# Designing a nanobody against a DUF4174 protein

The target is a DUF4174 domain-containing protein from Cytophagales.

Target sequence: MRQLLLLSMLLLPIDAQPAEPTLRQWLAERQWKNRIVLLYAPSANTPELRQQRQLFSADRPGLDERDLLVRELTADNLSATDRAYLSRTLDVPETGFQALLIGKDGGVKLRQSSPFTLKQLFSTIDGMYMRQQEMKKSRR

Starting nanobody, numbered sequentially like the target: EVQLVESGGGLVQAGGSLRLSCAASGSISSFNIAGWYRQAPGKQRVVVASIFRNGNTDYSNSVKGRFTISRDNAKNTVYLQMNSLKPEDTAVYYCWLMKATDGQYWGQGTQVTVSS

A model of the two together, with the target as the first chain:
Amino acid sequence: MRQLLLLSMLLLPIDAQPAEPTLRQWLAERQWKNRIVLLYAPSANTPELRQQRQLFSADRPGLDERDLLVRELTADNLSATDRAYLSRTLDVPETGFQALLIGKDGGVKLRQSSPFTLKQLFSTIDGMYMRQQEMKKSRR
Amino acid sequence: EVQLVESGGGLVQAGGSLRLSCAASGSISSFNIAGWYRQAPGKQRVVVASIFRNGNTDYSNSVKGRFTISRDNAKNTVYLQMNSLKPEDTAVYYCWLMKATDGQYWGQGTQVTVSS
Repeated sequence: MRQLLLLSMLLLPIDAQPAEPTLRQWLAERQWKNRIVLLYAPSANTPELRQQRQLFSADRPGLDERDLLVRELTADNLSATDRAYLSRTLDVPETGFQALLIGKDGGVKLRQSSPFTLKQLFSTIDGMYMRQQEMKKSRR
Repeated sequence: EVQLVESGGGLVQAGGSLRLSCAASGSISSFNIAGWYRQAPGKQRVVVASIFRNGNTDYSNSVKGRFTISRDNAKNTVYLQMNSLKPEDTAVYYCWLMKATDGQYWGQGTQVTVSS
């Protein structure tokens, strides 16, 4: 009697929780504020993710100076909406590791299947018009 | 080592057009970014236009809508089409590119002079 009634009472709707932003919304909120490195991998244990974290650990102040945020995405933790956005809009393959550099204007500037070295990442960013304007303003 | 050779500079009247070319001695398909900088008399060298490996482009505010950067990977060449030229566009224009493995490369520059 109680077990049957508890099962029926457990079907009551749970109150709606605040929606987490989609990847598209998350990126839109950061446009003109941050540069983004998106890291896509099949799982959290993908070796290229570990390699990328090690590379970035060598100069976190250099990332911060360039307003760079790192977003890790794994296939096993993506919503259906974000998976579709990655594959259809960002052209990220569903398999393998992918690293993307997104500029402050929201455009994808680099794409590759191996981790970014800091030399590659910083020299690409420092060649951007907006980055050069930032460096002029902070020159003292 | 990659060598860059610019061509297409010269004297042109305001409102005119020029097309700059930058021929690379090696393949450009592996470049992360290629671009054009300019240095006006008495000024520092500044970026004008950039093209990324994926084909996306980036422009300074002063040239948007007038200049177009492009590339031809088969010819290992980067171009800058300059339209509606103004006297303020007078500068030495330098080709620049970045390879992921080798660092940065610069051309020797080509003079563009826009007379009023």

Every structure and binding outcome here is a model's prediction, not an experimental finding.

## 1. Position 32

Q: What does p.Asn32Asp do in the binder's CDR1 loop?

A: It scores below the starting design, which remains the reference, the best design so far. The swap adds a negative charge at nearly constant size. Neither version docks reliably, so contacts cannot explain the loss.

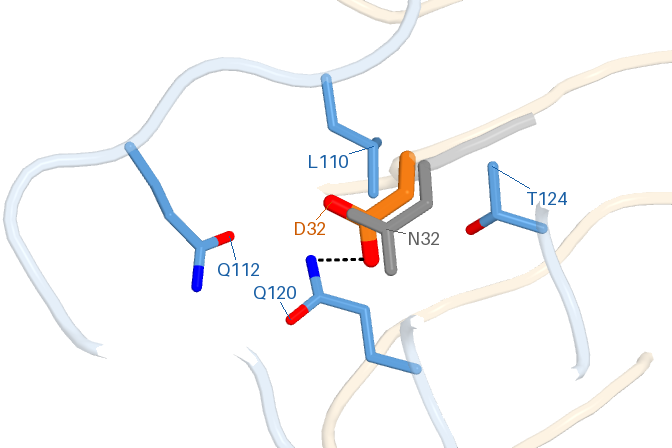
The p.Asn32Asp swap (old side chain gray, new orange) with target Leu110, Gln112, Gln120 and Thr124 (blue). In every panel, a dashed line is a polar contact in that particular model; the text counts only contacts that most of the models share.

## 2. Position 33

Q: How does p.Ile33Leu, next door in CDR1, fare?

A: This variant also scores below the reference. Leucine is equally hydrophobic but branches farther from the backbone. The binder's placement stays uncertain, leaving the cause unknown.

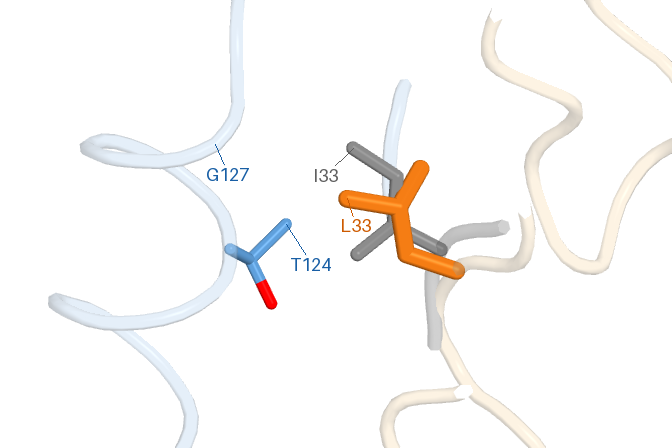
The p.Ile33Leu swap with target Thr124 and Gly127.

## 3. Position 54

Q: What happens with p.Asn54Trp in CDR2?

A: It scores below the reference. A large aromatic ring replaces a small amide, but no trustworthy complex emerges to show its effect.

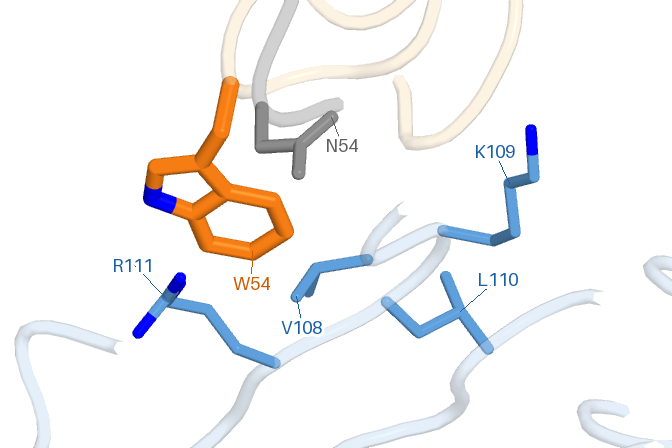
The p.Asn54Trp swap with target Val108, Lys109, Leu110 and Arg111.

## 4. Position 54

Q: And p.Asn54Lys?

A: Lysine scores below the reference too. Its long, positive side chain leaves the docking unresolved, so the starting sequence stands.

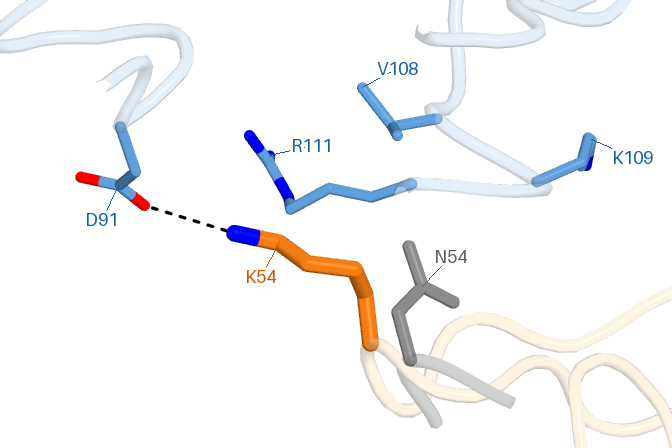
The p.Asn54Lys swap with target Asp91, Val108, Lys109 and Arg111.

## 5. Position 98

Q: What comes of p.Met98Ser in CDR3?

A: It scores far above the reference and replaces it. The binder now docks convincingly, with its Ser98 hydrogen-bonding to Ser123 on a target helix. A short polar side chain probably fits where methionine was too bulky.

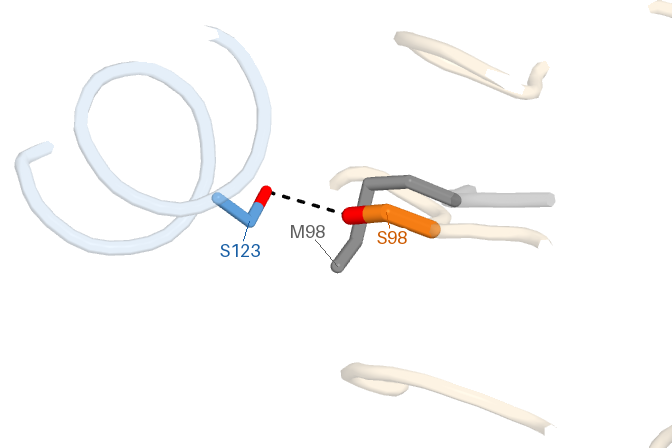
The p.Met98Ser swap with target Ser123.

## 6. Position 32

Q: With Ser98 in the binder, how does p.Asn32Gln fare?

A: It scores below the reference. Asn32 rests against target Leu110 and Gln120 and hydrogen-bonds to the latter. The longer glutamine keeps Gln120 and adds hydrogen bonds to its backbone and to target Ser123 and Thr124. However, both it and binder Arg53 lose touch with Leu110, which may cost more than the new bonds return.

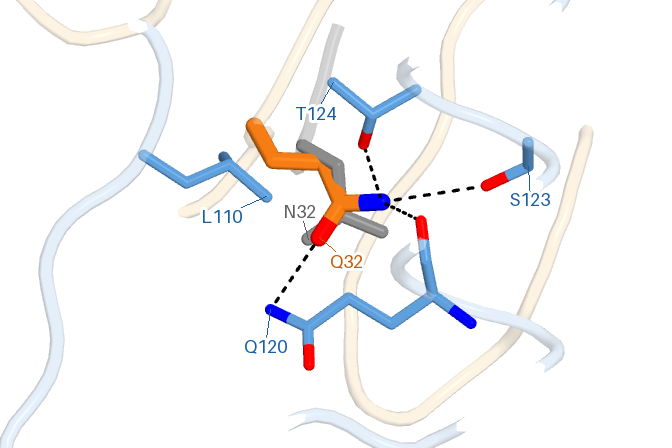
The p.Asn32Gln swap with target Leu110, Gln120, Ser123 and Thr124.

## 7. Position 32

Q: What does p.Asn32Asp do on this background?

A: It scores above the reference and is carried forward. Aspartate keeps asparagine's contacts with target Leu110 and Gln120, while binder Arg53 gains a hydrogen bond to the backbone of target Arg111, a possible contributor. The same swap lost before Ser98 arrived, so its value depends on the surrounding sequence.

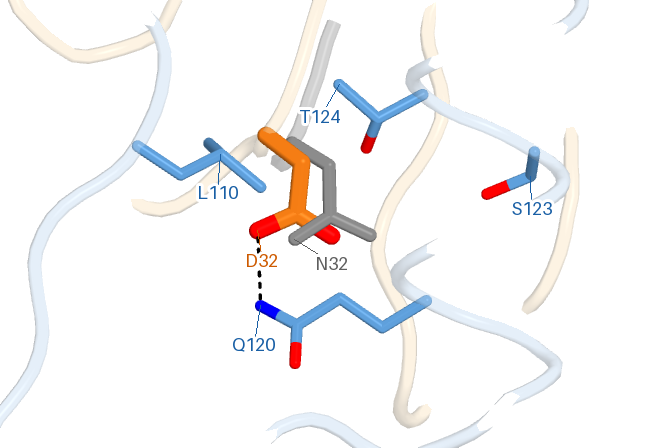
The p.Asn32Asp swap with target Leu110, Gln120, Ser123 and Thr124.

## 8. Position 98

Q: How does p.Ser98Thr compare?

A: Threonine scores below the reference, so serine stays. The hydrogen bond to target Ser123 disappears, and Thr98 only grazes Ser123 and Thr124. Its extra methyl group may keep the hydroxyl from lining up.

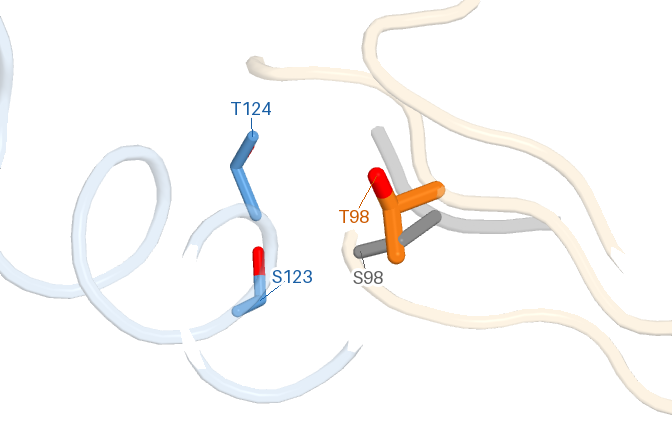
The p.Ser98Thr swap with target Ser123 and Thr124.

## 9. Position 50

Q: What is the effect of p.Ser50Gly in CDR2?

A: The variant scores far below the reference. Binder Ser50 hydrogen-bonds to the backbone of target Gly127, and with glycine the complex is no longer reliably predicted. Losing the hydroxyl probably removes an anchor, though added flexibility could also matter.

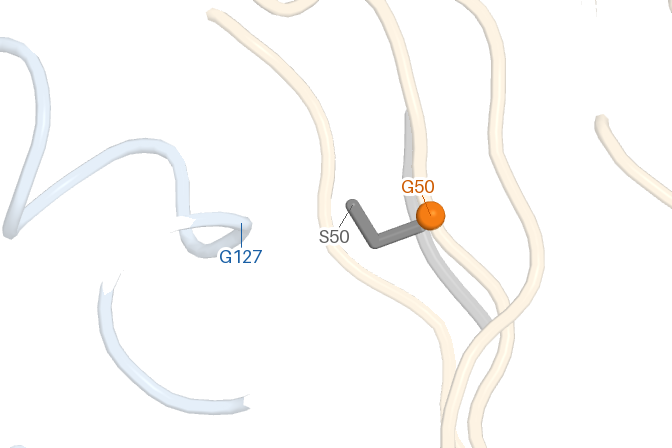
The p.Ser50Gly swap with target Gly127.

## 10. Position 54

Q: Where does p.Asn54Asp land?

A: It scores above the reference and takes its place. Asn54 hydrogen-bonds to the backbone of target Val108 and leans on Lys109. Asp54 lies against both, forms a backbone-to-backbone hydrogen bond with Lys109 and makes a salt bridge to target Arg111. Binder Asn56 also trades its bond to the Val108 backbone for packing and a hydrogen bond with Lys109. A negative charge appears to suit this positively charged strand.

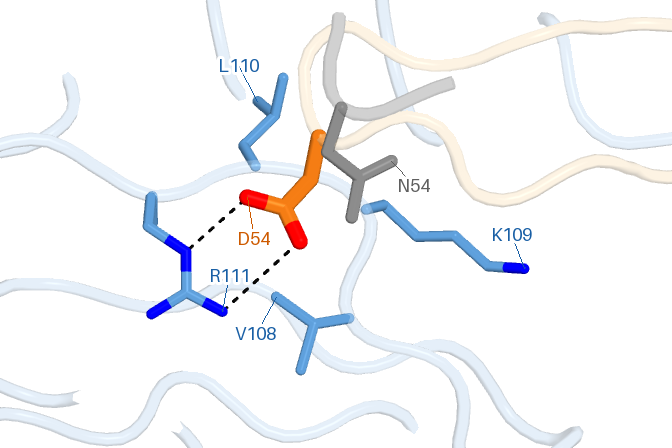
The p.Asn54Asp swap with target Val108, Lys109, Leu110 and Arg111.

## 11. Position 33

Q: How does the binder respond to p.Ile33Trp?

A: It scores far below the reference. Ile33 sits against target Gly127, where the lack of a side chain allows a close approach to the helix. With tryptophan the docking becomes uncertain, plausibly because the ring has no room.

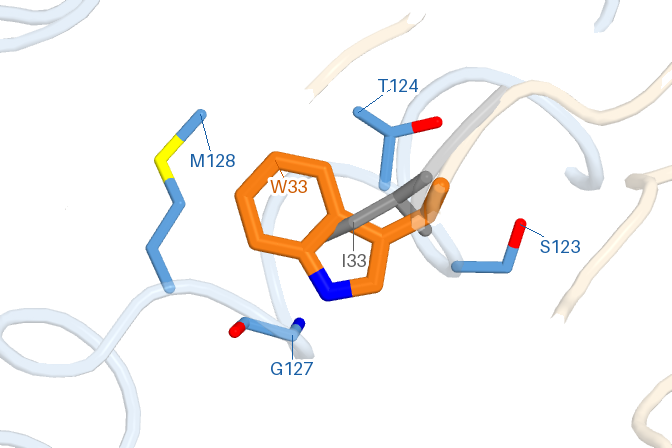
The p.Ile33Trp variant laid onto the reference's pose, with target Ser123, Thr124, Gly127 and Met128.

## 12. Position 100

Q: What does p.Ala100Gly do in CDR3?

A: It scores about level with the reference, and alanine is kept. Ala100 touches target Gln120, whereas glycine only brushes Lys119 and Gln120. That methyl contact seems to contribute little.

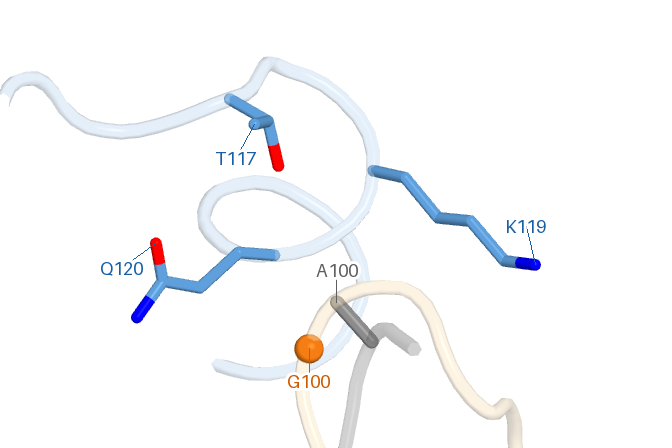
The p.Ala100Gly swap with target Thr117, Lys119 and Gln120.

## 13. Position 56

Q: What follows from p.Asn56Tyr in CDR2?

A: The variant scores far below the reference. Tyrosine still lies against target Lys109, but gives up asparagine's hydrogen bond there and instead touches and bonds to target Asp105. Binder Asp54 loses its packing with Val108 and Lys109 and its backbone bond to Lys109. The ring seems to pry the loop off the strand.

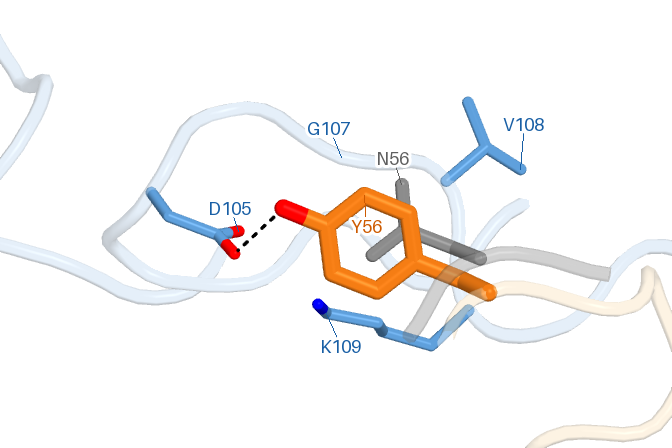
The p.Asn56Tyr swap with target Asp105, Gly107, Val108 and Lys109.

## 14. Position 33

Q: How does p.Ile33Thr fare?

A: It scores far below the reference. Smaller and more polar, threonine loses isoleucine's contact with target Gly127 and scarcely reaches Thr124. Binder Arg53 also loses its bond to the backbone of target Arg111. Together with the leucine and tryptophan results, this suggests that isoleucine's shape matters along with its hydrophobicity.

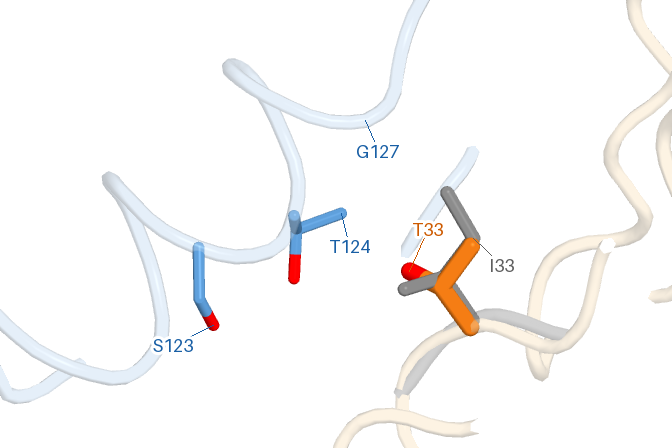
The p.Ile33Thr swap with target Ser123, Thr124 and Gly127.

## 15. Position 98

Q: What about p.Ser98Ile?

A: Isoleucine scores far below the reference, and the binder loses its well-defined placement. In this reference Ser98 only skims target Ser123, so a lost hydrogen bond is an unlikely explanation. Crowding fits better, since methionine, threonine and isoleucine are all larger than serine.

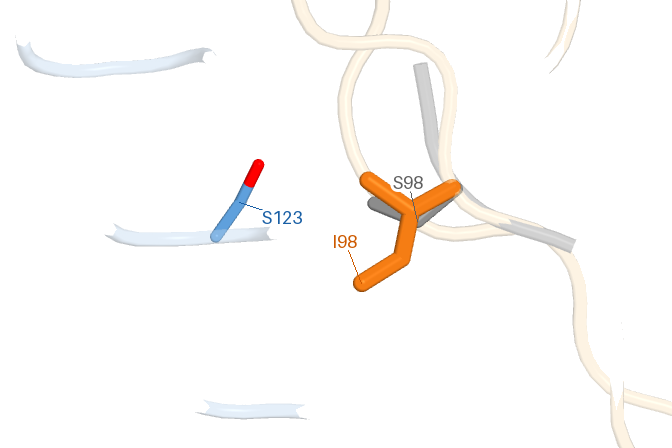
The p.Ser98Ile swap with target Ser123.

## 16. Position 32

Q: What does the reversion p.Asp32Asn do now?

A: It scores below the reference, so aspartate stays. Both residues rest against target Leu110 and Gln120 and hydrogen-bond to Gln120, so the contacts leave the difference unexplained.

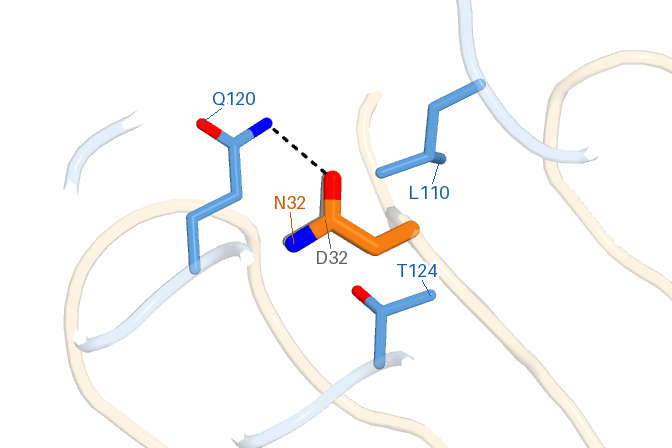
The p.Asp32Asn swap with target Leu110, Gln120 and Thr124.

## What the predictions favor

The best design carries p.Asn32Asp/p.Asn54Asp/p.Met98Ser and scores far above the start, with a confidently modelled interface.

Final sequence: EVQLVESGGGLVQAGGSLRLSCAASGSISSFDIAGWYRQAPGKQRVVVASIFRDGNTDYSNSVKGRFTISRDNAKNTVYLQMNSLKPEDTAVYYCWLSKATDGQYWGQGTQVTVSS

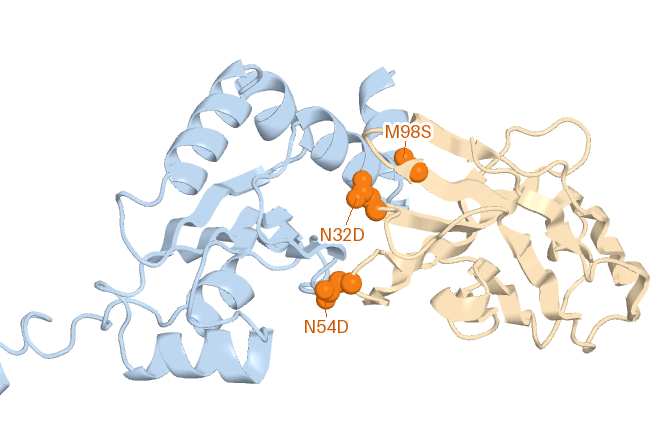
The final complex, with the target pale blue, the binder pale orange and the changed side chains as orange spheres.

Against the target's helix around Ser123 and Gly127, the predictions favor a close fit: a small serine at binder position 98, isoleucine at 33 and a serine hydroxyl at 50. Binder Trp96 also covers Gly127, while the methyl of Ala100 appears dispensable.

Along the target strand holding Lys109 and Arg111, they favor short polar side chains, with aspartate at binder position 54 and asparagine at 56. Once Ser98 is present, aspartate is also preferred at 32, between target Leu110 and Gln120.

Other binder contacts go untested. Phe52 lies against target Lys109, Thr124 and Met128, and Arg53 engages target residues 110 to 112. Binder Tyr37, Val47, Asp58, Ser60 and Asn61 meet the patch formed by target Tyr129 and Gln132.

The predictions argue against enlarging binder positions 32, 56 or 98, replacing Ile33 or stripping Ser50 of its hydroxyl. They also warn against new hydrogen bonds that come at the expense of neighboring packing.